Client: What is the target, and where does the antibody sit?

Consultant: It is a lipocalin-like domain-containing protein from Formosa. The site spans several strands, a helix and a loop, mixing hydrophobic and charged side chains.

Client: Here is the target: MKHLFIILIAVICFSCNSDDDGARNTTFHTPTWIQGTWYVQGSTNLSGVKFTTDDFCEIESGTETCYKNIADQSNGYIFVDEDIISDTEYEFELEYEGEPGVEREVEFHFRKISETQMVSIEDGIERVTYTKQ

And the starting Fv: VH: DVQLQESGPSLVKPSQTLSLTCSVTGDSISSGDWSWIRKFPGNRLEYMGYVDYDGDTFYNPSLKSRISITRDTSKNQYYLDLNSVTTEDTATYYCANGAFDYWGQGTLVTVSA VL: DIVLTQSPATLSVTPGNSVSLSCRASQSVLDALHWYQQKSHESPRLLIKYADERISGIPSRFSGSGSGTDFTLSINSVETEDFGMYFCQQSFVPPLTFGGGTKLEIK

Predicted starting complex, target first:
């Protein structure tokens, strides 16, 4: 089973933080460039996102909702799947299974523009520009 | 096209077991997940639990020591057993599929001495 | 358990006017929030799933919005058949929970 070597883009070393025990991941391995607080460009109500070393938060009207603790306390019903961790992009899903046999996900995808700007990507299209504080 | 129908007694005495049947037509119960929900006087809804396509169950922790959900795929029926009932278990009981887009009509069960 | 708080408890409206019903979750449920209508002597009817996905056959005057903890069901130009109870429900984590409901009644 060596799909990792066939599909390999250089992900092995950058995302190697977890054990191979099959436990669902509830934490984030954020790239250094994204760490900090980001507000939607032009927003008057302080909407945005925040990243720490191991956490992702959404901000609405200055109030933060952070997902690491929510996932940790979910008894395995909420988990994180990180698809791209790089110097220029960070892509992950928050997954949940509140309905029996139905896993749903919400995707988050960010591309670096500069040290102070990034964009969200939805369905391959740049959507929202964020400014780092 | 999928139809669910609750059946069972409308009156149960305290300390007894409340037992209900949900009959399903228009789909096989072995291909989906099947739930019980109840509505108390005062319009409060409570999710009770489900039985899945593999026959595995989930029960609301508030009921876990008293509830059992089982099925009989040959009859296309699934069942609710609620043990040691009190008057606080008086409610309208609904069966529903896992997506909650098909519901039975509901059956009122009164728990009274 | 995730508590869903619906407001107002009762909403009186003249047919033809528009209304908004609120559901607030005790923690984020992402988009895992669903809306039901229940008229007297009927079973609950699913209207909106996953915050904003209207179920096939539900009139377009019903719409949902929100994410995280704050969700809204909007009814544009209320019709007489719309009066009844409305419930929200979350499917983010077990056990699945319902809000306490909003009664929509004629003014």

Consultant: Every structure and outcome here is a computer prediction, with no lab measurement behind it. Binder residues are marked HC or LC, for heavy or light chain, and unmarked residues are the target's. Numbering is sequential along each chain.

Client: The first variant has HC D33A and LC L96W, where the old residues graze P100 and G98 respectively. Does it bind less well than the start?

Consultant: No, it is predicted to bind better, and becomes the incumbent. The pose shifts, setting HC A33 against P100 and LC W96 against E99 and P100, though backbone hydrogen bonds to G98 are lost. Nonpolar surfaces probably suit the proline, but neither swap is isolated.

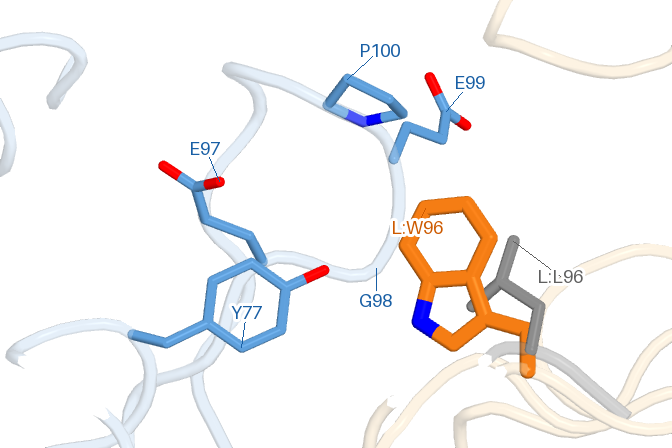
LC L96W near target G98, E99 and P100, with the old binder overlaid on the new pose, the old side chain gray, the new orange and the target blue. Throughout, dashed lines are the polar contacts of just the one model drawn; the discussion ignores those that don't recur across predictions.

Client: Next come HC Y50F with LC Q27R, K49H and W96F. HC Y50 rests on P100, and LC W96 on E99 and P100. LC Q27 skims T63, T65 and I70, and LC K49 skims E99. Does this improve, impair or maintain binding?

Consultant: It likely impairs it greatly. HC F50 keeps P100, LC R27 meets T65, and LC H49 stays marginal. LC F96 lies against Y77 instead, so losing tryptophan's hold on E99 and P100 may contribute.

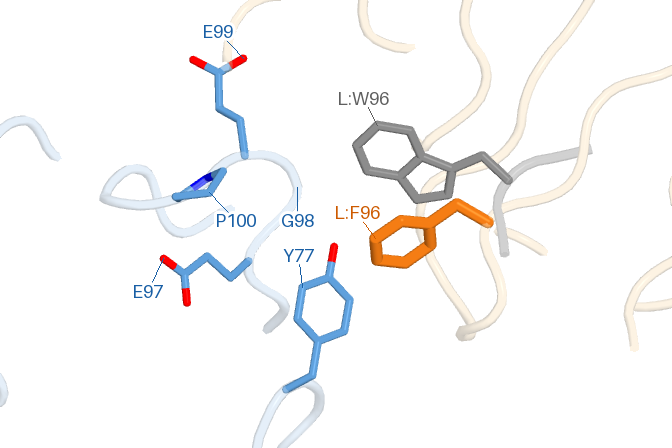
LC W96F with target Y77, E99 and P100.

Client: LC F92 nestles among Y67, I70, I78 and Y96. What is predicted for LC F92Y?

Consultant: Decline. Tyrosine keeps the other contacts but loses Y67. Its added hydroxyl probably fits this hydrophobic patch poorly.

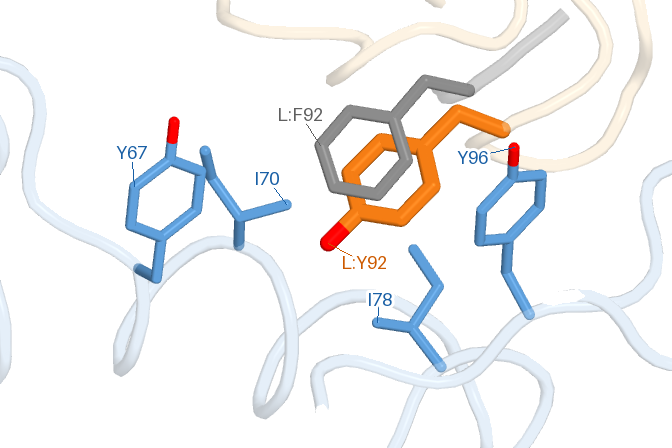
LC F92Y among target Y67, I70, I78 and Y96.

Client: Consider LC Y50H, S91K, V93M and P94R. LC Y50 contacts Y96, G98, E99 and R104, and LC S91 hydrogen-bonds to the G98 backbone. LC V93 brushes I70 and I78, and LC P94 rests on Y77. Does this variant bind less well?

Consultant: No, predicted binding is better, and all four carry forward. LC H50 hydrogen-bonds to R104, LC K91 keeps the G98 bond, and LC M93 sits against I70 and I78. LC R94 retains Y77, forms a salt bridge with E97 and bonds to its backbone. That charge pairing may help, but the credit cannot be divided.

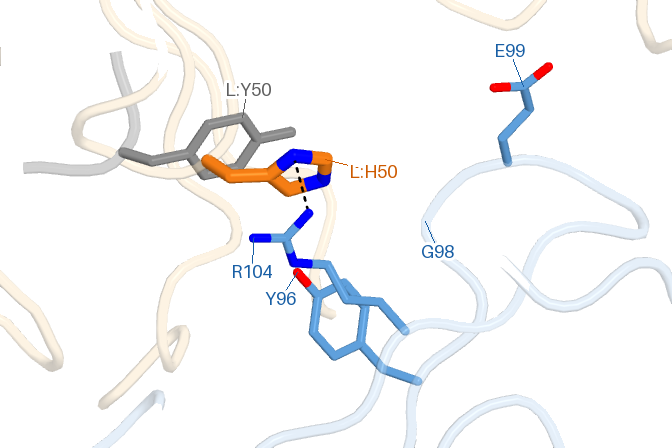
LC Y50H beside target Y96, E99 and R104.

Client: What is your estimate for LC S28Y, L30D, K91R and R94S? LC S28 bonds to T65 and Y67, while LC L30 touches Y67, L94, Y96 and V106. LC K91 holds G98, and LC R94 holds Y77 and E97.

Consultant: They likely impair binding severely, and the pose shifts. LC Y28 lies against E58, T65 and Y67, LC R91 keeps G98, and LC S94 keeps only Y77. LC D30 bonds to Y96 and touches V106, but loses Y67 and L94. Putting a charge in that hydrophobic patch is one plausible cost.

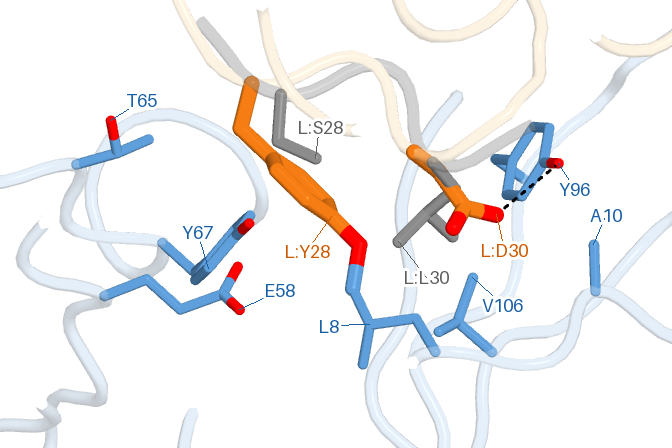
LC L30D and S28Y near target T65, Y67, Y96 and V106, with the old binder overlaid on the new pose.

Client: HC A99 grazes E99, and LC H50 bonds to R104. What is the predicted effect of HC A99S with LC H50Y?

Consultant: None. The HC S99 backbone bonds to E99, and LC K91 gains a salt bridge there. LC Y50 contacts Y96 and R104 without histidine's hydrogen bond. Gains and losses may cancel, and the incumbent stays.

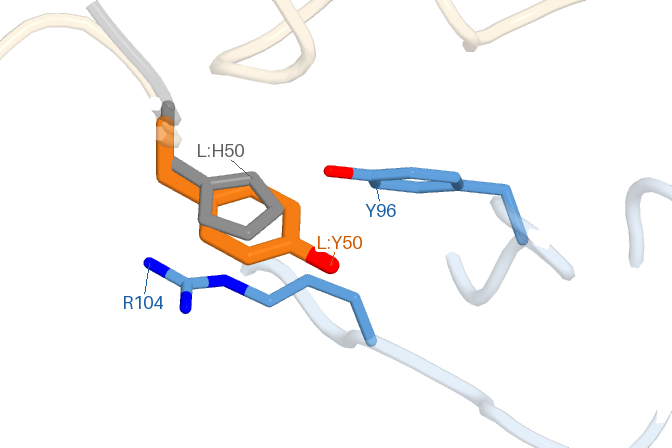
LC H50Y beside target Y96 and R104.

Client: Now take HC Y50N and A99L with LC L30N and F92S. HC Y50 touches P100 and HC A99 skims E99, while LC L30 and LC F92 cover the patch around Y67 and Y96. Does this bind less well?

Consultant: Yes, far less well in the prediction. No reliable pose emerges, so there are no contacts to interpret. Making both hydrophobic LC residues polar is a reasonable suspect.

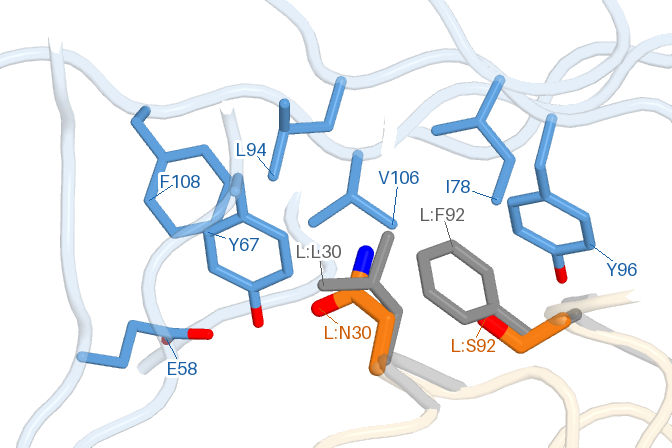
LC L30N and F92S overlaid on the earlier pose, near target Y67, I78, L94 and Y96.

Client: How about HC Y53K and A99S with LC A32G and K91S? In that order, the old residues meet P100 and G101, graze E99, touch Y96 and bond to G98.

Consultant: They likely maintain binding, and are not kept. HC K53 has no stable contact, HC S99 stays marginal, and HC D52 leaves P100. LC G32 bonds to Y96 through its backbone, and LC S91 still touches G98. The replaced side chains appear dispensable in this combination.

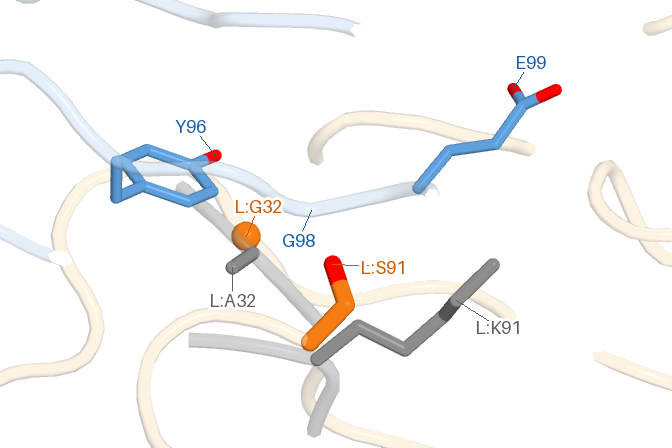
LC K91S and A32G with target Y96, G98 and E99.

Client: HC F58 has no lasting contact, and HC A99 hardly reaches E99. What consequence is expected from HC F58Y and A99S?

Consultant: None. Neither new residue engages the target any further, which probably explains it.

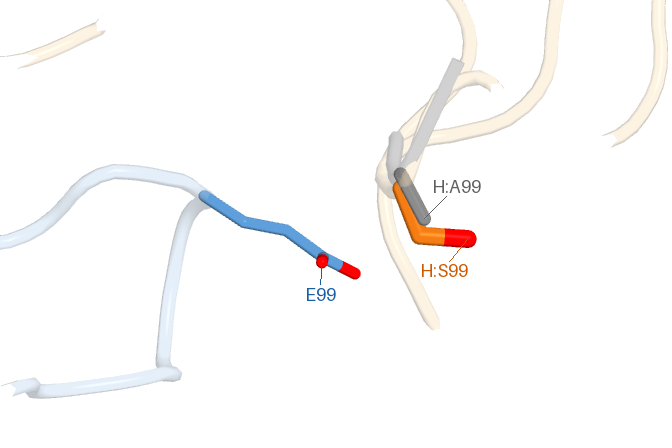
HC A99S near target E99.

Client: Another variant pairs HC A99S, at that same fringe, with HC S30A, where the serine has no steady partner. Does it bind less well?

Consultant: No, about as well, by prediction. HC A30 stays unengaged and HC S99 only brushes E99, so both seem peripheral. Neither is kept.

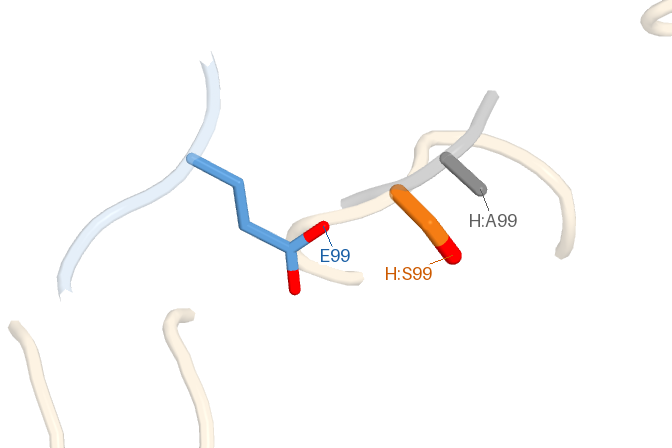
HC A99S alongside target E99.

Client: HC D52 rests on P100, and LC S28 bonds to T65 and Y67. Do HC D52K and LC S28A improve, impair or maintain binding?

Consultant: They likely maintain it, leaving the incumbent in place. HC K52 still meets P100. LC A28 loses Y67 but keeps the T65 bond, which uses the binder's backbone and so presumably needs no serine.

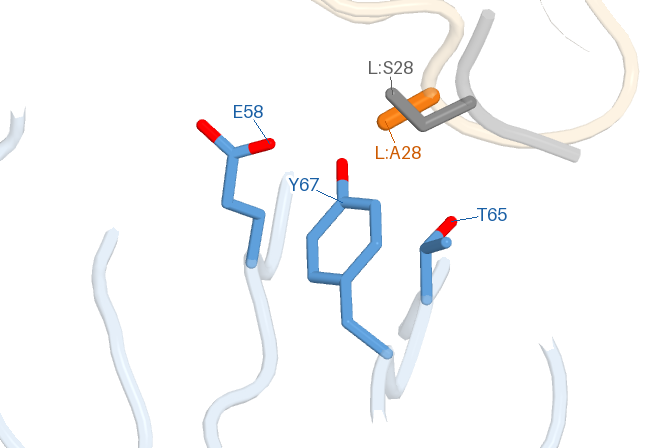
LC S28A near target T65 and Y67.

Client: What is the predicted consequence of LC H50Y alone, replacing the histidine bonded to R104?

Consultant: None to speak of, so histidine stays. Tyrosine lies against Y96 and R104, while LC K91 and the HC A99 backbone engage E99. Either ring seems to serve, suggesting that LC Y50H did not drive the earlier gain.

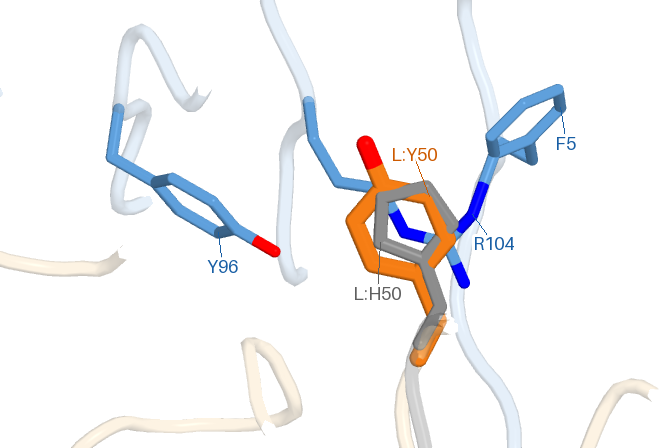
LC H50Y with target Y96 and R104.

Client: LC M93 leans on I70 and I78. Does LC M93N bind less well than the incumbent?

Consultant: No, it is predicted to bind better, and takes over. Asparagine keeps I78 and gives up I70, so the contacts do not explain the gain.

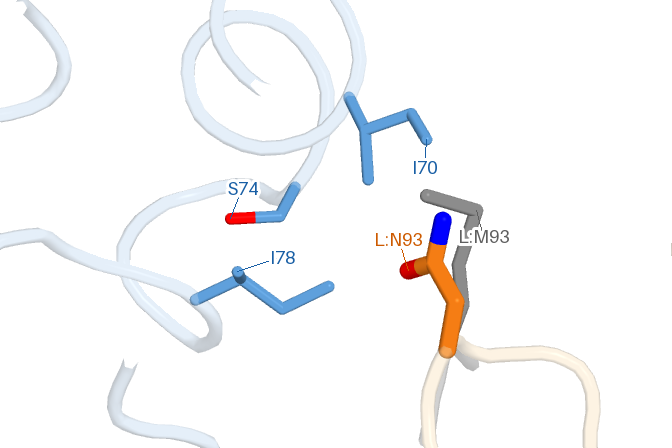
LC M93N near target I70, S74 and I78.

Client: What would you estimate for LC S28D, D31Q, A32R and F92L? LC S28 bonds to T65 and Y67, and LC D31 bonds to Y96 and pairs with R104. LC A32 touches Y96, and LC F92 meets Y67, I70, I78 and Y96.

Consultant: They likely impair binding greatly, and the model cannot place this variant with confidence. A lost salt bridge, crowding at Y96 or the missing aromatic ring could each contribute.

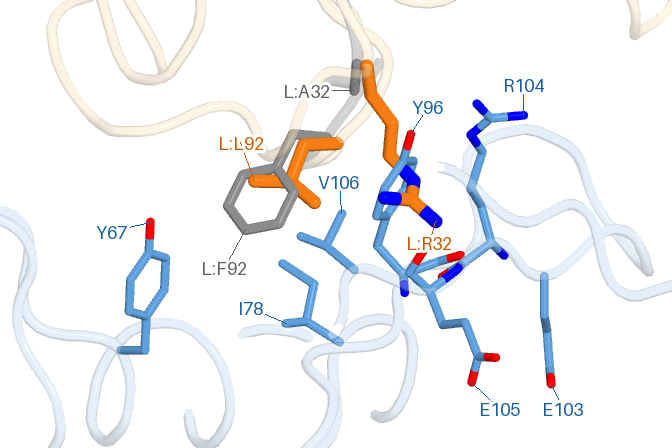
LC F92L and A32R overlaid on the earlier pose, near target Y67, I78, Y96 and R104.

Client: Which design is best overall?

Consultant: The one carrying HC D33A with LC Y50H, S91K, V93N, P94R and L96W. It is predicted to bind far better than the start, with a confidently modelled interface.

Its sequence is: VH: DVQLQESGPSLVKPSQTLSLTCSVTGDSISSGAWSWIRKFPGNRLEYMGYVDYDGDTFYNPSLKSRISITRDTSKNQYYLDLNSVTTEDTATYYCANGAFDYWGQGTLVTVSA VL: DIVLTQSPATLSVTPGNSVSLSCRASQSVLDALHWYQQKSHESPRLLIKHADERISGIPSRFSGSGSGTDFTLSINSVETEDFGMYFCQQKFNRPWTFGGGTKLEIK

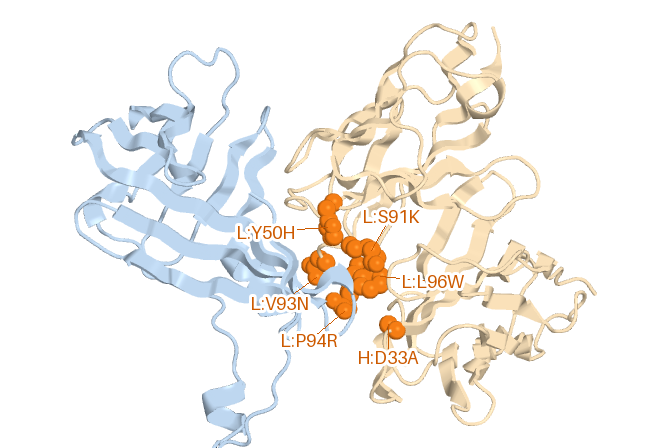
The final complex, with the target pale blue, the binder pale orange and side chains that differ from the start as orange spheres.

Client: So what does this target want from a binder?

Consultant: The predictions favor hydrophobic cover around Y67 and Y96, from leucine at LC 30 and phenylalanine at LC 92, with a small residue at LC 32. Nearby, acidic LC D31 and LC E53 pair with R104, and either histidine or tyrosine serves at LC 50. At LC 93 they prefer asparagine to methionine.

Along E97 to P100, they favor arginine at LC 94, tryptophan at LC 96 and alanine at HC 33, though that evidence comes from grouped swaps.

They disfavor even an added hydroxyl at LC 92, along with combinations that make LC 30 polar, shrink LC W96, or put bulk at LC 32 while removing the charge at LC 31.